# Substitutions in a nanobody against a Gordonia DUF1330 protein

The surface covered by this nanobody was a strand and its neighbouring helices on a DUF1330 domain-containing protein from Gordonia sp., with both hydrophobic and charged side chains. All structures and binding effects here are computed estimates that only experiments could confirm.

Target: MELCCLIWATQGNAEGATEYEDEVLALLPDYGGEVVARAIGPGLDDMPHETQFLRLPDQQSLDAYLGDPRRLELNDQREELIERTIVYPVRVTGHR

Starting nanobody: EVQLVESGGGLVQAGGSLRLSCVASGIEIWAQNFAWYRQPPGNERDWVATIKRRGTEYADSVKGRFTVSRDNAKNTLYLQMNSLEPEDTATYYCWDIDLNIWGQGTLVTVSS

Predicted starting complex, target first:
Amino acid sequence: MELCCLIWATQGNAEGATEYEDEVLALLPDYGGEVVARAIGPGLDDMPHETQFLRLPDQQSLDAYLGDPRRLELNDQREELIERTIVYPVRVTGHR
Amino acid sequence: EVQLVESGGGLVQAGGSLRLSCVASGIEIWAQNFAWYRQPPGNERDWVATIKRRGTEYADSVKGRFTVSRDNAKNTLYLQMNSLEPEDTATYYCWDIDLNIWGQGTLVTVSS
Repeated sequence: MELCCLIWATQGNAEGATEYEDEVLALLPDYGGEVVARAIGPGLDDMPHETQFLRLPDQQSLDAYLGDPRRLELNDQREELIERTIVYPVRVTGHR
Repeated sequence: EVQLVESGGGLVQAGGSLRLSCVASGIEIWAQNFAWYRQPPGNERDWVATIKRRGTEYADSVKGRFTVSRDNAKNTLYLQMNSLEPEDTATYYCWDIDLNIWGQGTLVTVSS
């Protein structure tokens, strides 16, 4: 399954949000997942700070990733750093 | 296309219970914020509860009687309504706060 994740940082926390995302995305391989692509931008008012394309084997692997104790330990930090997240299923295509 | 579809409404006697469901398609609910609203007949929509990624909030009129939850595996939100009163009669809506998308609603009628 392939997902697009749009992420907005809270005011003044763009760097902290990126660091949080570094930590949670590093867990994906344990669940057979990968970051296909990750774009980090300036985070304008109506544009996301990060756009991520993720790939995981199935819904069960996604659910396990979301329930990982290492992610759950970071929940308080996430509440301070992340203002808004939108996740939706996509089909990632190649570019050449 | 993103859709929210409510179900589980119906006729129930005062003091009874119902569980409403809101099934999402076209988005993953686990990272987003949602709310339940209700519209009594002939009135405007009133806030019932908010379910954030972490934490929940309730209107005073439903606190202690209603509980919100989510099941990420089923991409579904729930509103558990207990100790129902005739004033709870309304069409109930789920709302994706982040996308500003509403479901079509499910009718709950509480008879005295």

Numbering is sequential along each chain, not an antibody scheme. Initially, the binder's CDR1 lay against target L3, L66, T85 and V87. CDR2 faced the helical N75, R78 and E79, while CDR3 met R84 and I86 on the strand. Substitutions always refer to the binder.

## 1. I27->V and E28->L

Predicted affinity for this CDR1 variant went up. L28 kept the glutamate's backbone hydrogen bond to target V87 and its packing on L3 and V87. V27 only grazed the strand, as isoleucine had, and binder W30 gained contact with target R71. Leucine plausibly suited those hydrophobic neighbours better, though neither substitution was tested alone. This became the current lead.

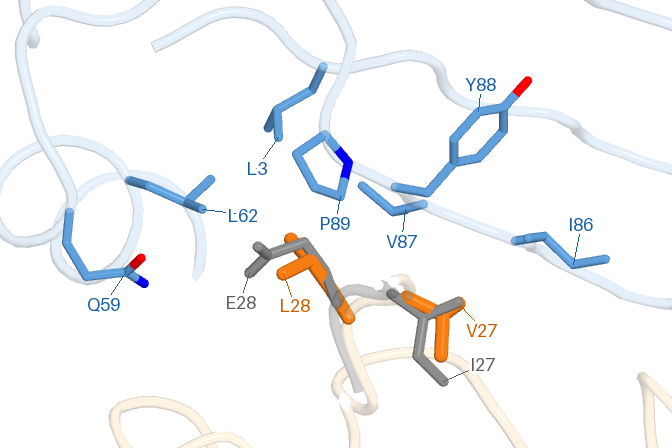
I27->V and E28->L near target L3 and V87, with old side chains gray, new ones orange and target residues blue. These views use one predicted model apiece and draw its polar contacts as dashes; the description keeps to bonds found in a majority of the models.

## 2. V27->I, W30->S and N100->R

Together these were a large loss for predicted binding, with no reliable docking. Binder W30 had packed against target L66, R71 and V87, a span serine cannot cover. That was the likeliest cause, since V27 made little contact and N100 in CDR3 had no steady partner.

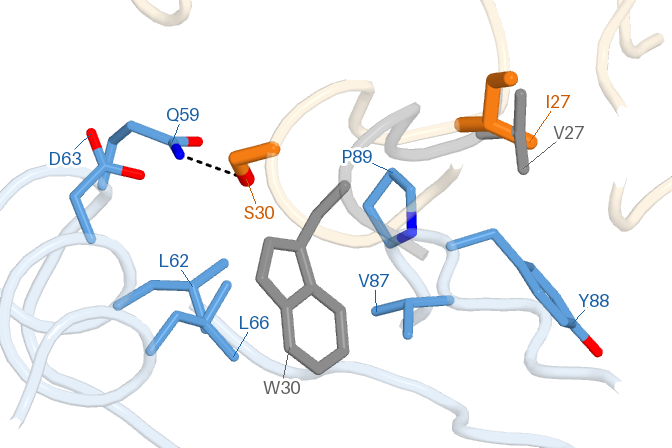
V27->I and W30->S near target L66, V87 and Y88.

## 3. G26->A and L99->I

Modelled engagement of the target waned sharply, leaving the placement uncertain. G26 in CDR1 had skimmed target Y88 and P89, and L99 in CDR3 had rested on I86. An added methyl or a shifted branch might have disturbed either loop.

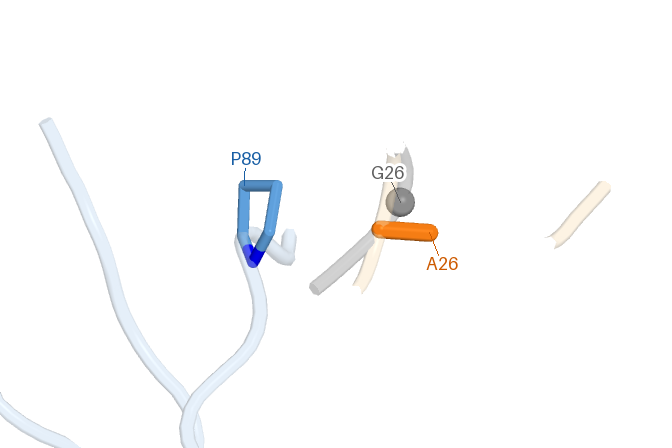
G26->A near target P89, overlaid on the earlier pose.

## 4. R53->K

The binder was altered by R53->K, and its predicted grip loosened greatly, with no dependable pose. In CDR2, arginine had hydrogen-bonded to target N75, formed a salt bridge with E79 and packed on R78, despite the like charges of R71 and R78. Lysine keeps the charge, so charge alone did not explain the loss.

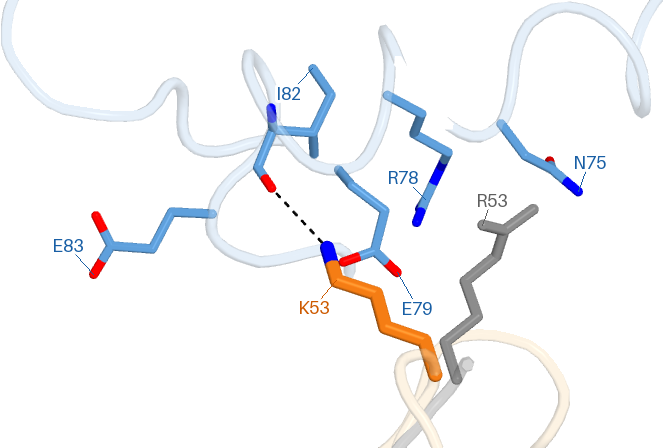
R53->K beside target N75, R78 and E79.

## 5. V27->E, R54->D and L99->Q

The computed consequence for complex formation was a large loss, and no convincing pose emerged. Aspartate put a negative charge where R54 had packed on target N75 and E79, inviting repulsion. The other substitutions brought polar groups toward the strand's hydrophobic I86. Any of them could have contributed.

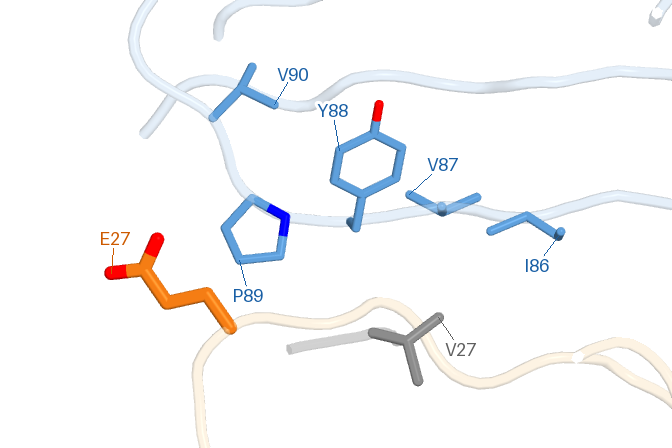
V27->E near target I86 to V90, overlaid on the earlier pose.

## 6. L28->T, W30->S and L99->S

Predicted affinity fell steeply, and the binder found no settled position. The original side chains had covered target L3, L66, R71, I86 and V87. Small hydroxyl-bearing replacements probably buried too little of that surface.

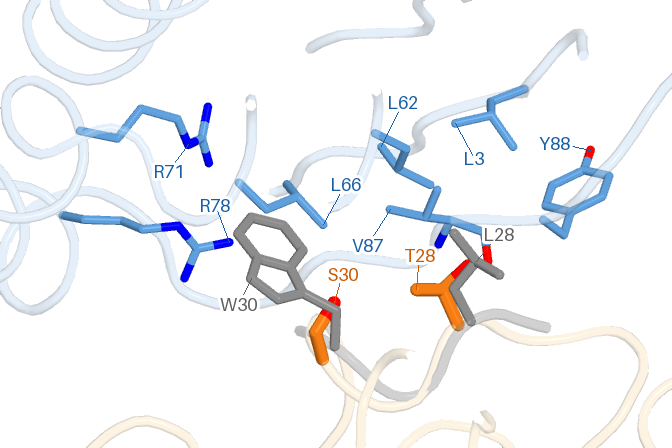
L28->T and W30->S near target L3, L66 and V87, overlaid on the earlier pose.

## 7. W30->S, A31->G and K52->G

This combination was a major loss for predicted binding and could not be placed reliably. It removed the ring lying against target L66, R71 and V87, and the methyl against T85. K52 in CDR2 had no steady contact. W30->S was again a suspect, though not isolated.

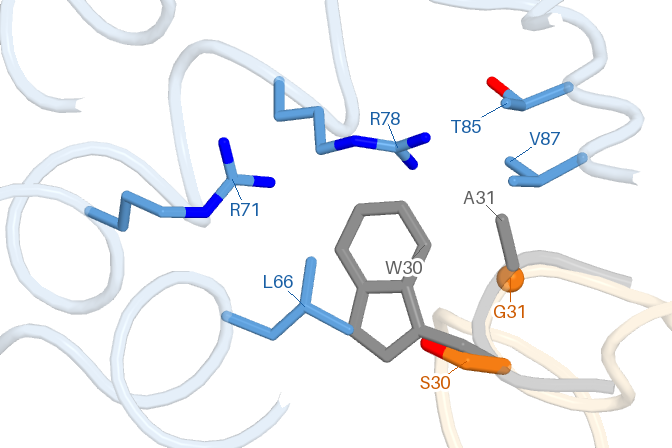
W30->S and A31->G near target L66, R71 and T85, overlaid on the earlier pose.

## 8. R53->L and L99->R

Computed engagement dropped heavily, without a trustworthy pose. Leucine could not reproduce R53's polar bonds to target N75 and E79. Arginine at 99 put a charge by hydrophobic I86, on a strand already carrying R84, which may also have hurt.

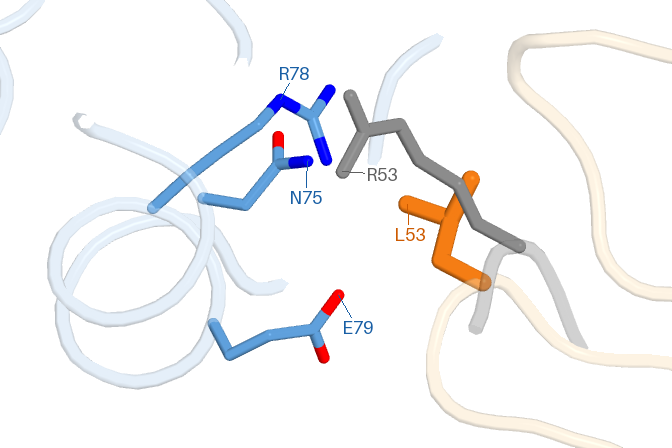
R53->L near target N75, R78 and E79, overlaid on the earlier pose.

## 9. A31->G

With A31->G alone, the predicted grip tightened. Alanine had packed on target T85, whereas glycine only brushed T85 and R78, and binder L28 lost its packing on target L3. These contacts did not explain the gain, though glycine may have let CDR1 adopt a more comfortable backbone shape. This became the current lead.

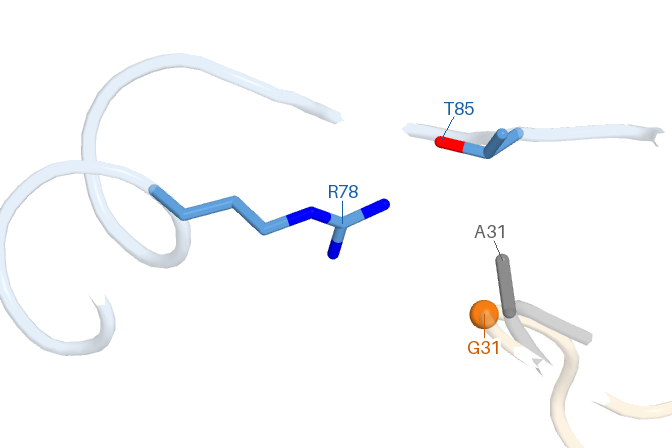
A31->G beside target R78 and T85.

## 10. W30->Q, G31->L and R54->K

Complex formation was predicted to suffer badly, and the docking was uncertain. Glutamine removed the aromatic surface against target L66, R71 and V87, while leucine may have crowded T85. Lysine replaced an arginine that had formed a salt bridge with target D76 and packed on E79.

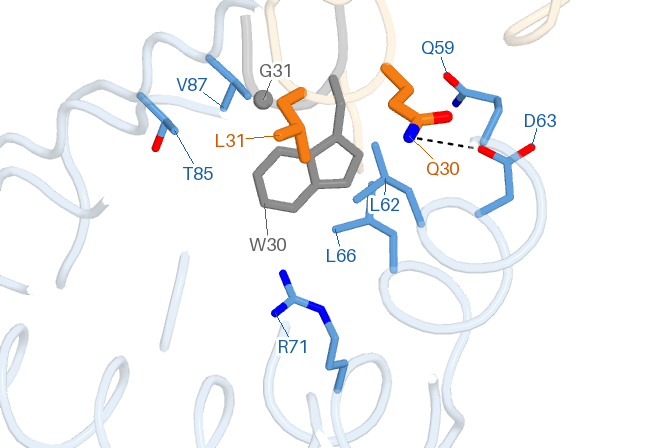
W30->Q and G31->L near target L66, R71 and T85.

## 11. V27->I, L28->F and G31->A

Predicted affinity went far down. I27 packed on target I86, A31 returned to T85, and F28 spread across M1, L3, V87, Y88 and P89 while keeping the backbone hydrogen bond. However, binder W30 lost contact with target R71. The extra bulk may have shifted CDR1, and the variant also undid the favourable glycine.

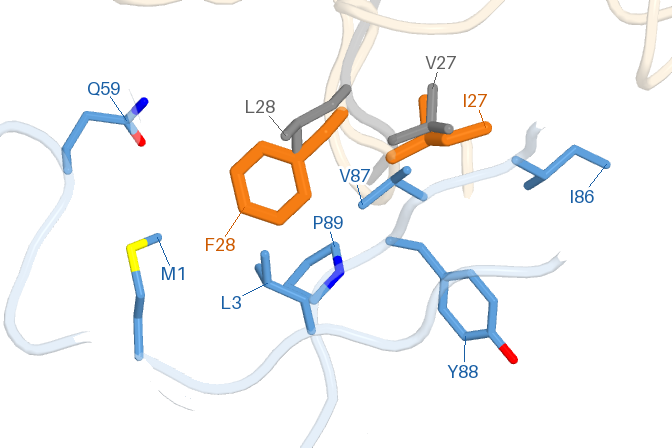
V27->I and L28->F near target M1, L3 and I86 to P89.

## 12. V27->R

V27->R was a severe loss for predicted binding, with no credible pose. Valine had made only glancing contact with target I86 through P89. A long, charged side chain perhaps fitted poorly between the loop and that largely hydrophobic stretch.

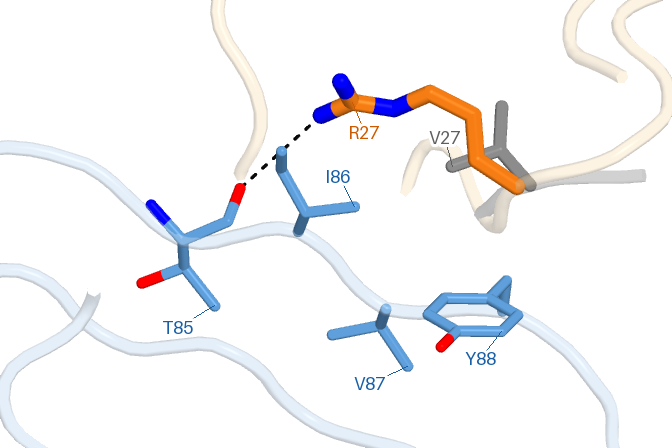
V27->R beside target T85 to Y88.

## 13. R53->E

Modelled engagement persisted about unchanged. Arginine had packed against the like-charged target R78, and glutamate formed a salt bridge with it instead. Meanwhile, binder R54 lost its salt bridge to target D76, so the two effects may have cancelled. The current lead stayed.

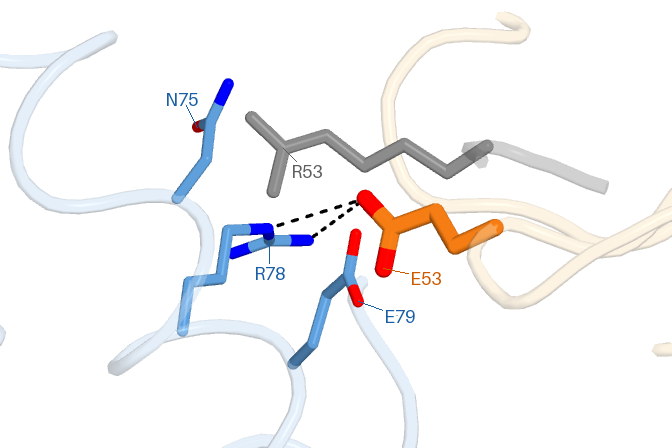
R53->E beside target N75, R78 and E79.

## 14. R53->W and R54->K

The predicted grip was kept roughly as it was. W53 packed on target N75, R78 and E79, where arginine had packed on R78. K54 formed a salt bridge with E79 in place of R54's with D76. The helix apparently accommodated an aromatic ring, but the pair was not carried forward.

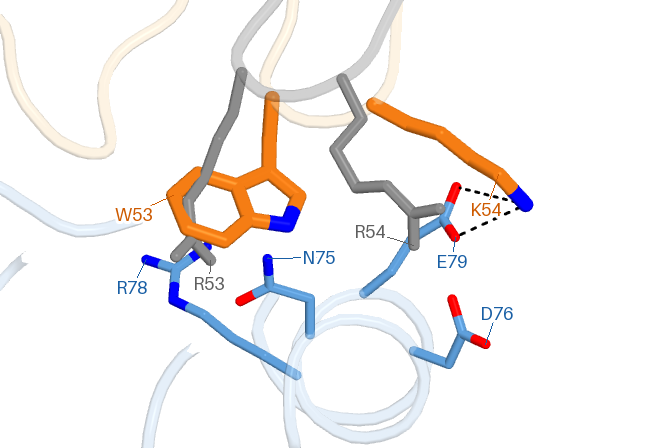
R53->W and R54->K near target N75, D76, R78 and E79.

## 15. W30->F

The computed effect on complex formation was a large loss. Phenylalanine kept the packing on target L66 but lost R71 and V87. This single substitution suggested that aromatic character was not enough, and that tryptophan's larger ring system was needed to reach from helix to strand.

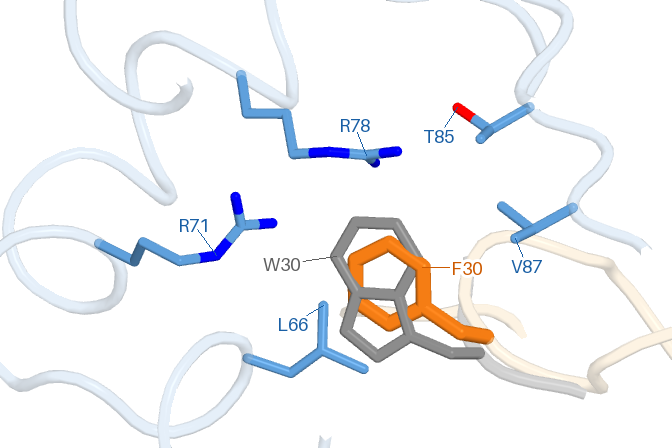
W30->F near target L66, R71 and V87.

## 16. G31->E, D98->Y and L99->E

Predicted affinity dropped sharply, and no reliable complex emerged. Tyrosine removed the CDR3 acid lying against target R84. Glutamates replaced the leucine on I86 and the glycine near T85. Lost charge pairing, lost hydrophobic packing and crowding were all plausible causes.

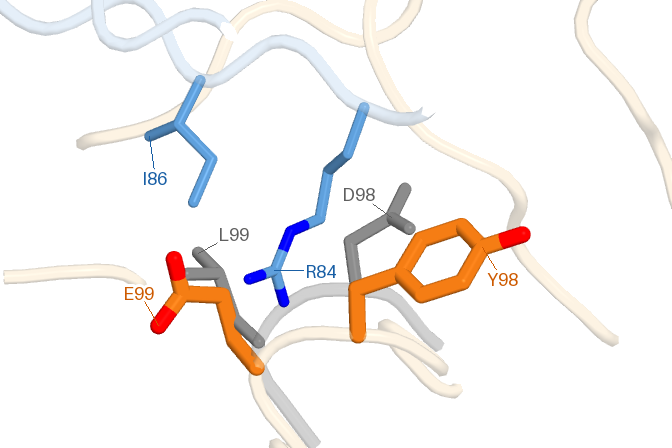
D98->Y and L99->E near target R84 and I86, overlaid on the earlier pose.

## 17. G31->A and D98->T

This pair was a heavy loss for predicted binding, leaving the pose unresolved. Alanine restored the less favoured methyl near target T85. Earlier designs had docked with A31, so losing the aspartate against target R84 probably contributed too.

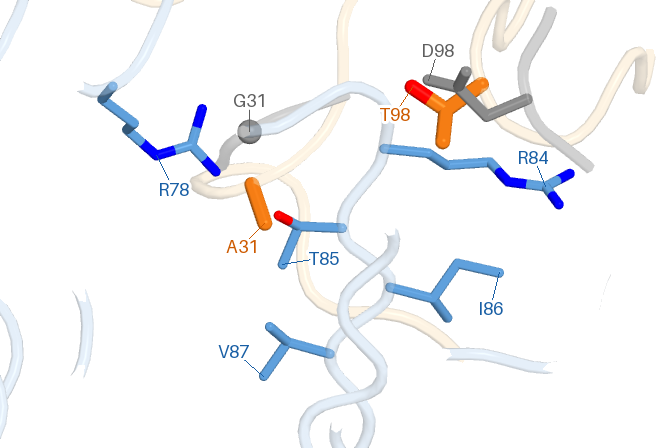
G31->A and D98->T near target R84 and T85.

## 18. R53->E, R54->W and G55->S

Modelled engagement intensified greatly. E53 formed a salt bridge with target R78. W54 gave up arginine's bridge to D76 but packed across N75, R78 and E79, and binder V27 gained packing on target Y88. S55, like glycine, had no steady contact.

Since R53->E alone had been about neutral, tryptophan lying on the helix's polar side chains was a plausible source of the gain. A contribution from S55 or cooperation with E53 could not be excluded. This became the current lead.

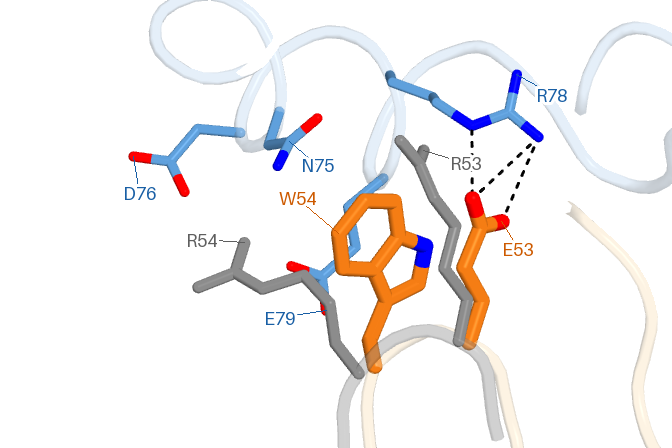
R53->E and R54->W near target N75, D76, R78 and E79.

## 19. V27->S, G31->N and E53->L

These substitutions loosened the predicted grip greatly, and the binder could not be placed with confidence. Serine removed valine's hydrophobic contact with target Y88, asparagine added bulk near T85, and leucine could not form the salt bridge with R78. Their separate effects remained unknown.

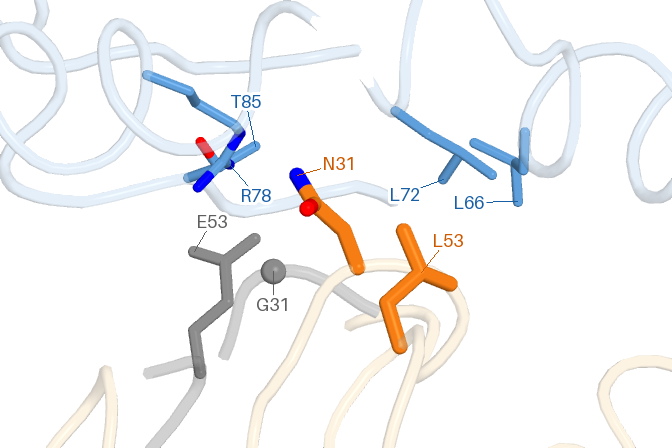
G31->N and E53->L near target R78 and T85.

## What the predictions favor for this target

The best design was variant 18, carrying I27->V, E28->L, A31->G, R53->E, R54->W and G55->S. Its interface was modelled with confidence, and it was predicted to bind far better than the start.

Final nanobody: EVQLVESGGGLVQAGGSLRLSCVASGVLIWGQNFAWYRQPPGNERDWVATIKEWSTEYADSVKGRFTVSRDNAKNTLYLQMNSLEPEDTATYYCWDIDLNIWGQGTLVTVSS

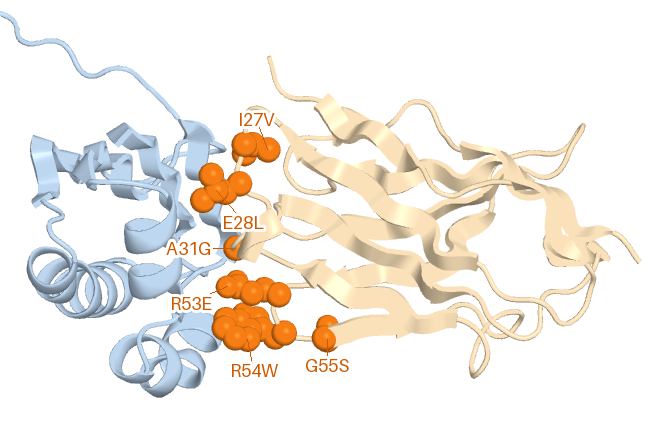
The whole final complex, with the target pale blue, the binder pale orange and side chains that differ from the start as orange spheres.

In CDR1, the predictions favored tryptophan at 30, which in the final model touched target L66, R71, R78, T85 and V87. Around it they favored compact valine at 27 against Y88, leucine at 28 packing on and backbone-bonded to V87, and glycine at 31.

In CDR2, they favored an acid at 53 facing target R78, combined with tryptophan at 54 across N75, R78 and E79. In CDR3, they favored keeping D98, which ended up salt-bridged and hydrogen-bonded to target R84, and L99 on I86, although neither was varied alone.

The clearest things to avoid were a smaller ring at 30, arginine at 27 and lysine at 53. Side chains at 31, phenylalanine at 28 and polar replacements at 99 also looked unfavourable, though mostly on evidence from combined substitutions.